Designing an antibody Fv against a thioredoxin family protein

Our target is a thioredoxin family protein from Chromobacterium: MKNKIDGVGVEVVKFSTSWCGPCKSYAPVFQKAAEALLGDYSFAEVLPEDVDFRSYGVANVPTTIVFVDGFEQGRKQGAMMTTEQIKQFVEASL

Our starting Fv, numbered sequentially along each chain, is: VH: QVQLVQSGAEVKKPGASVKVSCKASGYTFTDYYIVWVRQAPGQGLEWMGDLYPGDGTAFYSENFKGRVTMTRDTSTSTVYMELSSLRSEDTAVYYCARRENLYSEIDHWGQGTLVTVSS VL: DIQMTQSPSSLSASVGDRVTITCQASQDIKKYLSWYQQKPGKAPKLLIYYANYLADGVPSRFSGSGSGQDYTLTISSLQPEDFATYYCLQFKDKPFTFGQGTKLEIK

Predicted complex (target, then binder):
């Protein structure tokens, strides 16, 4: 799973920290979604050291943002509890 | 209003154990790590470890070498720190505190619990 | 473990003075650092987080700076209520570690 936002294609990006409680439960669900949708979308996880969270308007973690060619299409604050929820969120953003 | 209210001062003999409670209110208890920090008289702050109340998972500083146990009770929104095999060097004020999720700042502290270990 | 070396360990200053306190980490902590103020008999109070973000309710005379291994807390014009002990804390890796503290006293 990459740790940057490329600005190309459909990118599903999780903004998180390693010391965030809700991020802990979200991580395996997000990883499973990334594996299930391999080849459909690019999946990434970014930490405060990877990108400037403030420049993306991220004030809460976890936050998931869908980008198309670097443009935000949708965002969801908080952990999603199933891979189906992530899939539906991504599709609704496109 | 976020509040962390700790149990009262304790006097213990060497070799005993102490269990300090920390009751949280004013926020979603299971969403934020609770950290324990102690301060011996006239000394600096020492990070002891933390606990995630969401699943009860804890991380402990090696300085306590398995003498510390941190637990929680989600029904009462309370965290406990138990320190065993007490020595006079364990005389300190023990703080619980809440850690924010994004930048890990310790934004709210309990009032502290003095534990005195004397023979 | 990441060691935090805070300096000076104490200093005396007058009201109105500009004061700087430094923390040096044993490795790059990527701005994962916060600053706390503690007065006798009280719990610590957050001043600065993520190296340079000012906590709510903290006067603007407090500022933080730094990156990599070297971080600084500055008080631009010291006030009577600023006489306290100051600590840095790294949260890059567990175990999280405090600096040894800097006691700021009235001259």
């Amino acid at each position: 799973m990459k740790n940057k936002i490329d600005g190309v294609g459909v990118e599903v990006v999780k903004f998180s920290t390693s010391w965030c409680g809700p991020c802990k439960s979200y991580a395996p669900v997000f990883q499973k979604a990334a594996e299930a949708l391999l080849g459909d979308y690019s999946f990434a996880e970014v930490l405060p050291e990877d990108v400037d969270f403030r420049s993306y308007g991220v004030a809460n973690v976890p936050t998931t943002i869908v980008f198309v060619d670097g443009f935000e299409q949708g965002r969801k604050q908080g952990a999603m509890m199933t891979t189906e929820q992530i899939k539906q969120f991504v599709e609704a953003s496109l | 209003q976020v509040q962390l209210v700790q149990s009262g001062a304790e006097v213990k003999k060497p070799g005993a154990s102490v269990k300090v409670s920390c009751k949280a209110s004013g926020y979603t208890f299971t969403d934020y790590y609770i950290v324990w920090v102690r301060q011996a008289p006239g000394q600096g702050l020492e990070w002891m470890g933390d606990l995630y109340p969401g699943d009860g998972t804890a991380f402990y500083s090696e300085n306590f070498k398995g003498r510390v146990t941190m637990t929680r009770d989600t029904s009462t929104s309370t965290v406990y720190m138990e320190l065993s095999s007490l020595r006079s060097e364990d005389t300190a004020v023990y703080y619980c505190a809440r850690r924010e999720n994004l930048y890990s700042e310790i934004d709210h502290w309990g009032q502290g619990t003095l534990v005195t270990v004397s023979s | 473990d990441i060691q935090m070396t805070q300096s000076p360990s104490s200093l005396s200053a007058s009201v109105g003075d500009r004061v700087t306190i430094t923390c040096q980490a044993s490795q790059d902590i990527k701005k994962y650092l916060s600053w706390y103020q503690q007065k006798p008999g009280k719990a610590p109070k957050l001043l600065i987080y993520y190296a340079n973000y000012l906590a709510d309710g903290v006067p603007s005379r407090f500022s933080g700076s730094g990156s990599g291994q070297d971080y600084t807390l500055t008080i631009s014009s010291l006030q009577p209520e600023d006489f306290a002990t100051y600590y840095c804390l790294q949260f890059k890796d567990k175990p999280f570690t405090f600096g040894q503290g800097t006691k700021l006293e009235i001259k």

Every structure and binding outcome here comes from computation, and nothing has been measured.

We begin with heavy Tyr33 to Gln and heavy Leu102 to Ser. Applied to the starting design, the pair is predicted to strongly disfavor binding. The tyrosine rests against target Trp19, and the leucine against target Phe53, Ala59 and Val61. Smaller polar side chains probably suit these hydrophobic surfaces poorly, but the variant has no reliable pose to inspect.

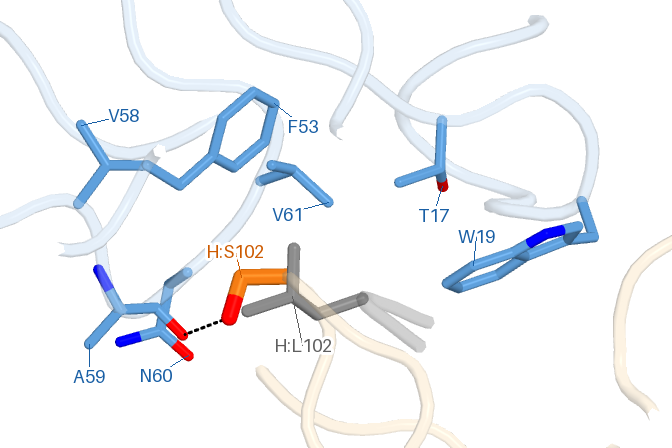
Heavy Leu102 to Ser, with the old side chain gray, the new one orange, and target residues including Phe53, Ala59 and Val61 blue. In every panel, a dashed line is a polar contact in that particular model; the discussion ignores those that don't recur across predictions.

Next come heavy Tyr33 to Phe and heavy Tyr52 to Ser. From what the model says, they likely diminish binding greatly, leaving the placement uncertain. The first removes only a hydroxyl, while the second removes a ring lying against target Gly21 and Lys24. We cannot separate their effects.

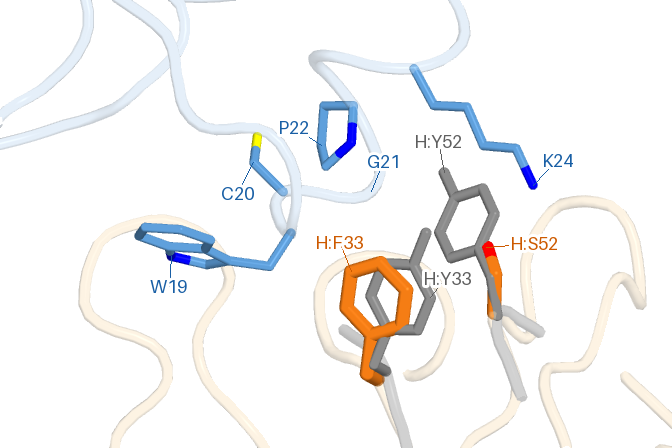
Heavy Tyr33 to Phe and Tyr52 to Ser, overlaid on the earlier pose near target Trp19, Gly21 and Lys24.

Now take heavy Tyr52 to Thr with light Phe91 to Tyr. Relative to the current lead, still our starting design, they seem to strongly disfavor modelled complex formation. No dependable pose emerges. Threonine may be too short to keep heavy Tyr52's hydrogen bond to the target Gly21 backbone, though the light replacement could also be responsible.

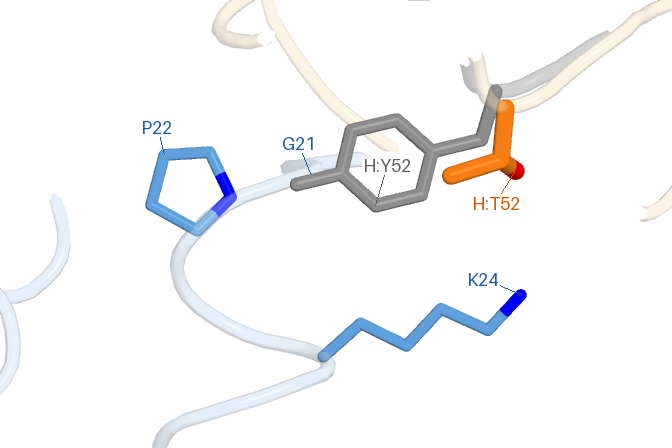
Heavy Tyr52 to Thr, overlaid on the earlier pose near target Gly21, Pro22 and Lys24.

For light Phe91 to Tyr alone, the predicted change in binding is a large decrease. This CDR-L3 ring sits against target Trp19, and one added hydroxyl is enough to leave the pose unresolved. Perhaps the site has little room for a polar group.

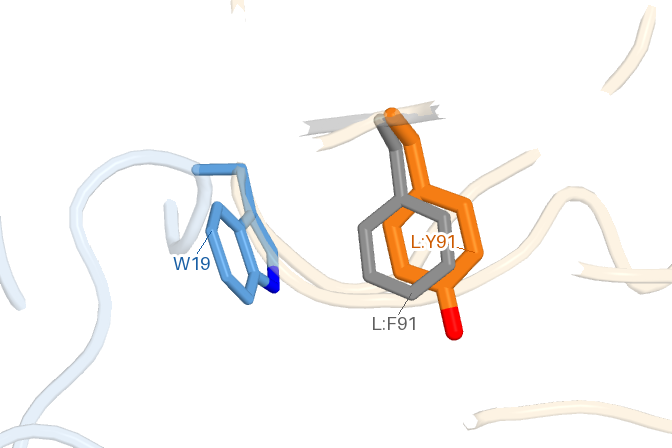
Light Phe91 to Tyr, overlaid on the earlier pose beside target Trp19.

Applied to the current lead, heavy Tyr33 to His with heavy Leu102 to Asp is expected to disfavor binding sharply. The model cannot place this variant convincingly. Burying a charge against target Phe53 and Val61 would plausibly be costly, and histidine offers target Trp19 a smaller, more polar ring.

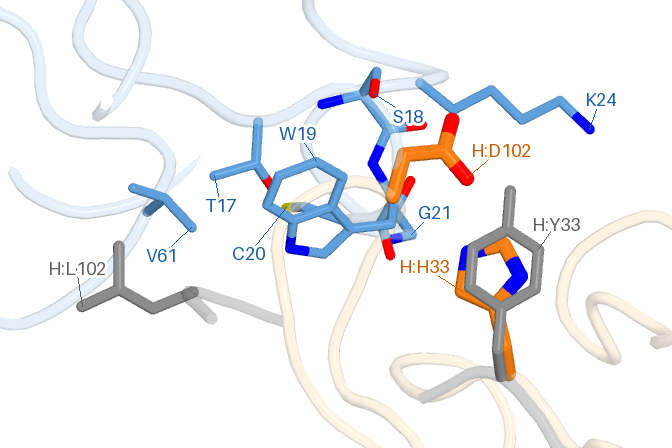
Heavy Leu102 to Asp and Tyr33 to His, overlaid on the earlier pose near target Trp19 and Val61.

From what the model says, heavy Tyr52 to His with light Lys30 to Arg likely weakens binding a great deal. Arginine preserves the positive charge that sits by target Glu49, while histidine shortens the reach toward target Gly21. Without a trustworthy pose, the cause stays open.

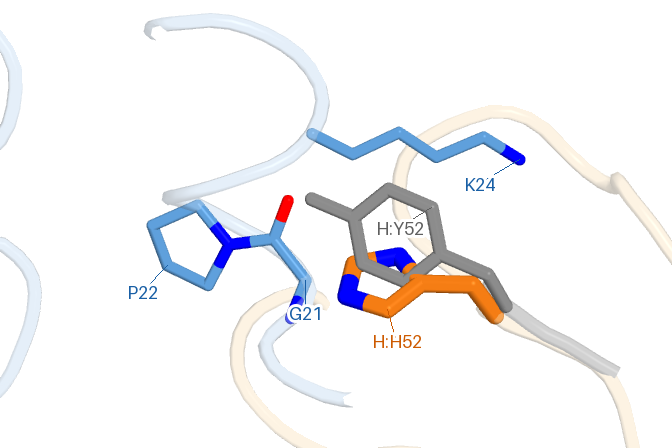
Heavy Tyr52 to His, overlaid on the earlier pose near target Gly21 and Lys24.

Relative to the current lead, light Tyr32 to Phe with light Phe91 to Tyr seems to strongly disfavor the predicted complex, and no clear pose results. Phenylalanine lacks the hydroxyl that bonds to target Glu49, but the second replacement is already very damaging by itself.

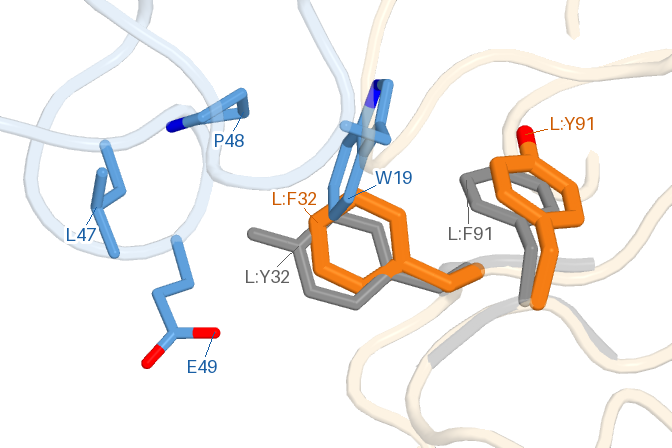
Light Tyr32 to Phe and Phe91 to Tyr, overlaid on the earlier pose near target Trp19, Pro48 and Glu49.

For heavy Asp107 to Lys with light Asn52 to Asp, the predicted change in binding is a large increase, and we carry both forward in the current lead. Neither position, in CDR-H3 and CDR-L2 respectively, steadily touches the target before or after. Yet the contacts around target Trp19 reorganize. The backbones of light Phe91 and Lys92 now hydrogen-bond to it in place of those of heavy Asn101 and Leu102, and heavy Arg99 settles against it as heavy Tyr33 lets go. The altered charges may act indirectly through the loops, and neither replacement can take the credit alone.

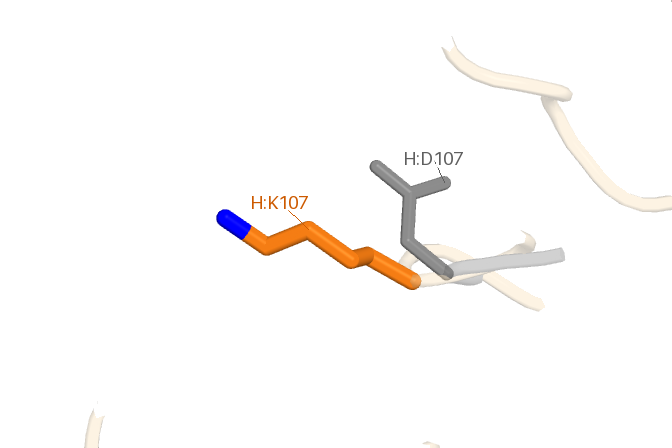
Heavy Asp107 to Lys, with no target residue close enough to draw.

Applied to this new lead, light Phe91 to Tyr is predicted to disfavor binding. The tyrosine touches target Trp19, but both light backbone hydrogen bonds to that residue disappear, along with its packing against heavy Arg99 and light Phe96. In both backgrounds, then, the hydroxyl appears to disturb how the tryptophan is held.

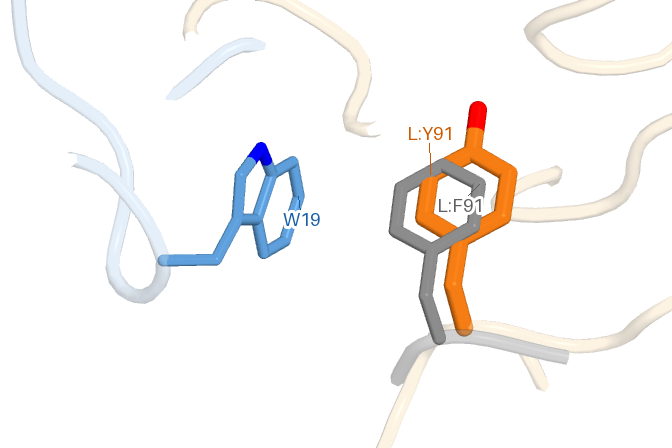
Light Phe91 to Tyr beside target Trp19.

From what the model says, heavy Tyr33 to Gln alone likely diminishes binding. In the current lead, this CDR-H1 ring lies against target Gly21. Glutamine hydrogen-bonds to that glycine's backbone instead, but target Trp19 loses its bonds to light Phe91 and Lys92 and its contact with light Lys94. The new bond, and some new packing around the tryptophan, apparently cannot compensate.

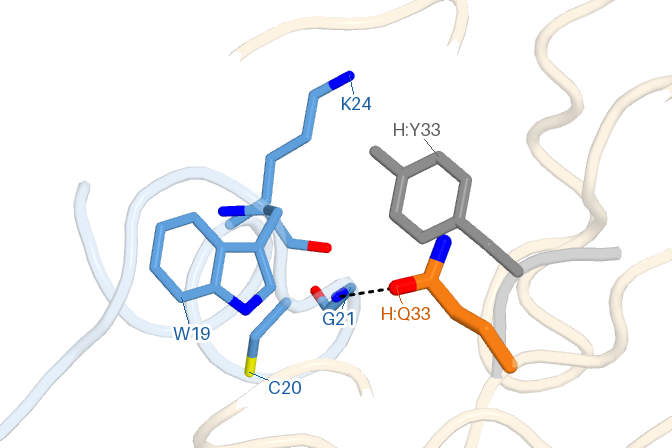
Heavy Tyr33 to Gln near target Trp19 and Gly21.

Relative to the current lead, heavy Asp55 to Asn seems to disfavor modelled complex formation. This CDR-H2 aspartate forms a salt bridge with target Lys24. Asparagine, similar in size but neutral, makes no lasting contact, which suggests that the charge is what matters.

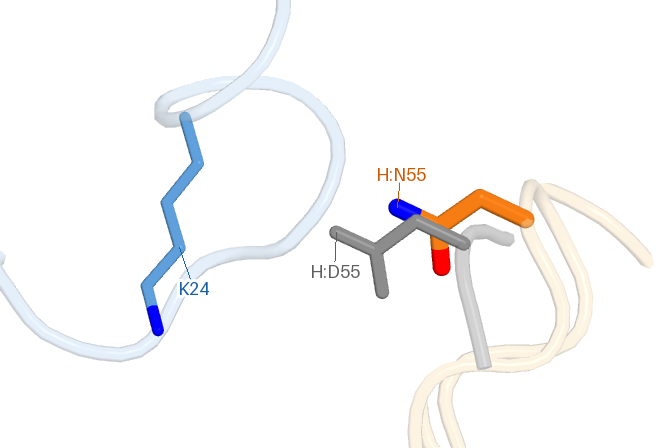
Heavy Asp55 to Asn beside target Lys24.

For heavy Asp55 to Tyr with light Tyr32 to Met, the computed change in binding is a decrease. The new tyrosine trades the salt bridge for a hydrogen bond to target Ser25. Methionine only grazes target Glu49, where the old ring both packed and hydrogen-bonded, and light Lys30 loses its salt bridge to that glutamate. Losing both charge pairs plausibly contributes.

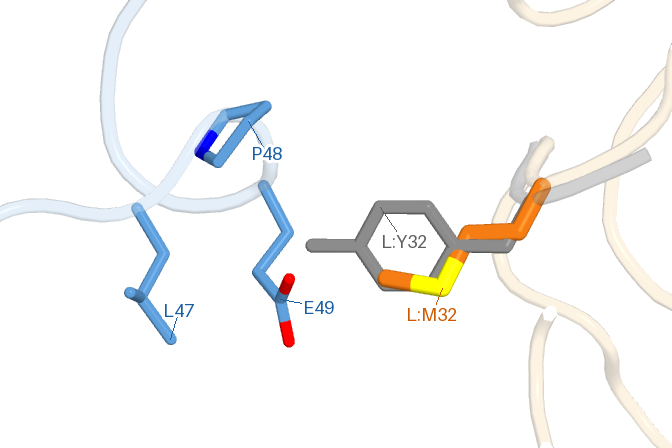
Light Tyr32 to Met near target Leu47, Pro48 and Glu49.

Applied to the current lead, heavy Leu102 to Pro is predicted to disfavor binding severely, with no credible pose. Proline is nonpolar, but it lacks leucine's reach toward target Phe53, Ala59 and Val61, and it constrains the CDR-H3 backbone. Either could matter.

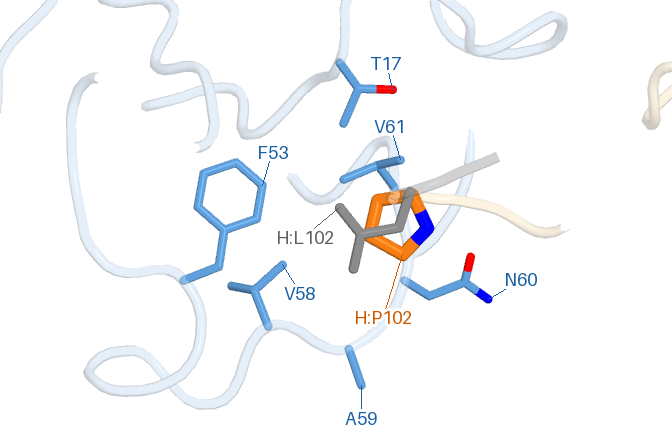
Heavy Leu102 to Pro near target Phe53, Ala59 and Val61.

From what the model says, light Tyr49 to Asp with light Lys94 to Pro likely has little effect on binding, so the current lead stays. The framework tyrosine only brushes target Arg54, so aspartate gives up little, and proline keeps the lysine's contact with target Trp19. Elsewhere, heavy Arg99 releases that tryptophan while heavy Tyr33 moves onto it, perhaps an even trade.

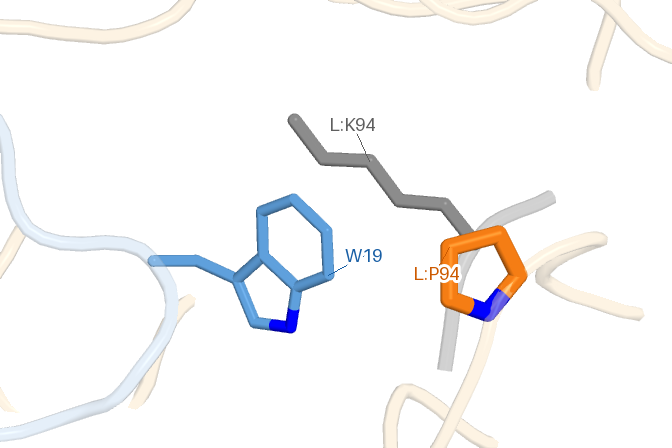
Light Lys94 to Pro beside target Trp19.

Relative to the current lead, heavy Arg99 to Ile seems to leave predicted complex formation about the same, and we do not keep it. Arginine lies against target Trp19 and bonds to its backbone, whereas isoleucine hardly reaches it. The light Lys92 bond goes too. New packing may offset this, with heavy Tyr33 meeting target Trp19 and Cys20, and heavy Asp31 meeting target Pro22.

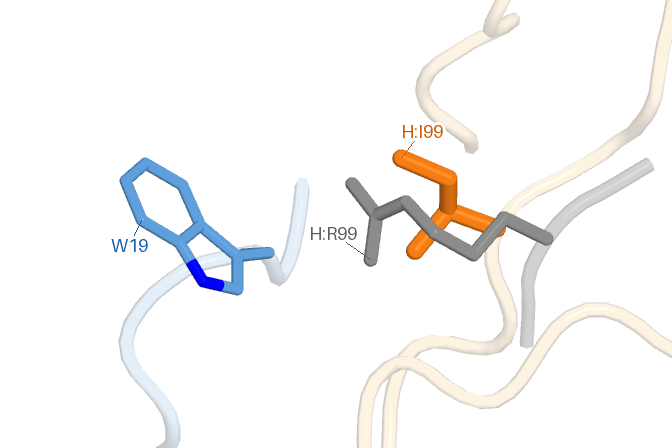
Heavy Arg99 to Ile beside target Trp19.

For heavy Glu100 to Asp, the predicted change in binding is an increase, and this becomes the current lead. The side chain keeps its charge and shortens by one carbon, and neither version has a persistent target contact. Its neighbor, heavy Asn101, gains a hydrogen bond to the target Gly21 backbone, so the shorter residue may help position CDR-H3.

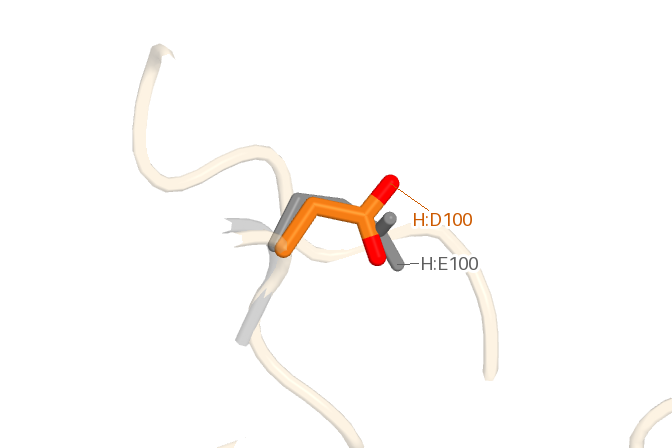
Heavy Glu100 to Asp, with no target residue near enough to show.

Applied to the current lead, light Tyr50 to Ile is expected to strongly disfavor binding. This CDR-L2 tyrosine lies against target Pro48 and hydrogen-bonds to its backbone, and isoleucine does neither. Heavy Tyr103 and light Tyr32 also leave that proline, and the salt bridge from light Lys30 to target Glu49 breaks. Despite new heavy chain contacts with target Trp19, a whole patch seems to loosen with this one ring.

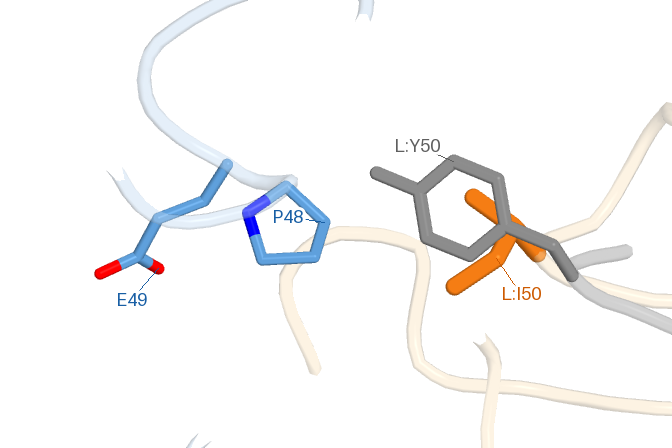
Light Tyr50 to Ile near target Pro48 and Glu49.

From what the model says, heavy Tyr52 to Thr with heavy Asn101 to Ser likely diminishes binding greatly. Threonine loses the contact with target Gly21. Where asparagine engages target Thr17, Cys20 and Gly21, serine meets target Arg54, because the whole pose shifts. New hydrogen bonds form to target Asn60 and Gln77, but the salt bridges to target Lys24 and Glu49 are lost. Either replacement could drive the shift.

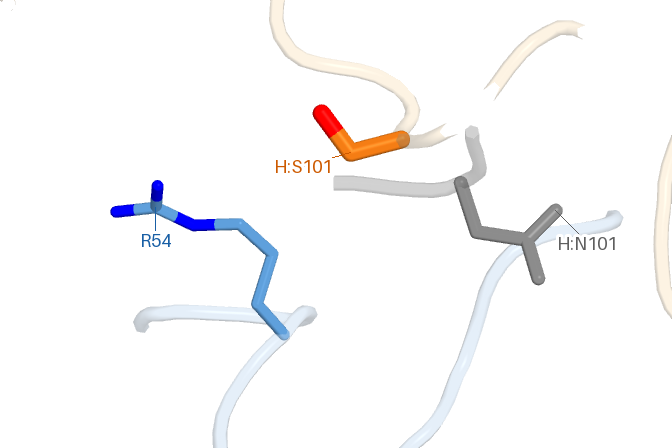
Heavy Asn101 to Ser near target Arg54, with the old binder overlaid on the new pose.

The best design overall carries heavy Glu100 to Asp, heavy Asp107 to Lys and light Asn52 to Asp. It has a confidently modelled interface and is predicted to bind far better than the start: VH: QVQLVQSGAEVKKPGASVKVSCKASGYTFTDYYIVWVRQAPGQGLEWMGDLYPGDGTAFYSENFKGRVTMTRDTSTSTVYMELSSLRSEDTAVYYCARRDNLYSEIKHWGQGTLVTVSS VL: DIQMTQSPSSLSASVGDRVTITCQASQDIKKYLSWYQQKPGKAPKLLIYYADYLADGVPSRFSGSGSGQDYTLTISSLQPEDFATYYCLQFKDKPFTFGQGTKLEIK

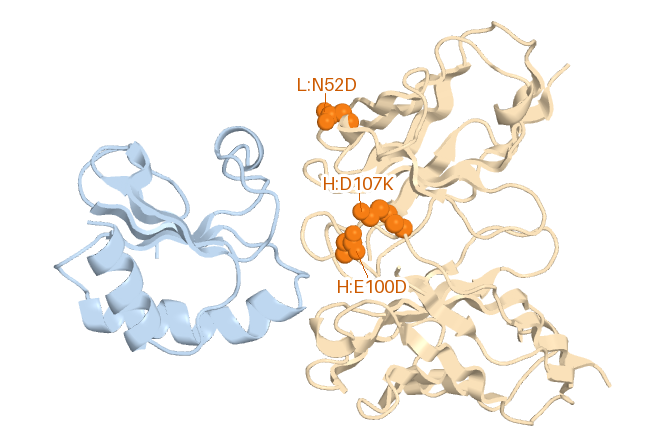
The final complex, with the target pale blue, the binder pale orange and the changed side chains as orange spheres.

So what does this target want? The predictions favor holding target Trp19 among light Phe91, Lys92, Lys94 and Phe96, through backbone hydrogen bonds and packing. They favor tyrosines at light 32 and 50, offering rings and hydroxyls to target Pro48 and Glu49, and at heavy 33 and 52 against target Gly21, although light 32 and heavy 52 are never changed alone. They also favor a hydrophobic leucine at heavy 102 for target Phe53, Ala59 and Val61, and a negative charge at heavy 55 for target Lys24. The preferred pose pairs light Lys30 with target Glu49, and heavy Asn101 with the target Gly21 backbone.

The predictions argue against a hydroxyl at light 91, smaller side chains in place of those tyrosines, a neutral residue at heavy 55, and proline or, less certainly, polar residues at heavy 102. Heavy 99 and light 49 and 94 appear more forgiving. All the predicted gains come from keeping the contacting side chains and changing loop residues that do not themselves hold the target.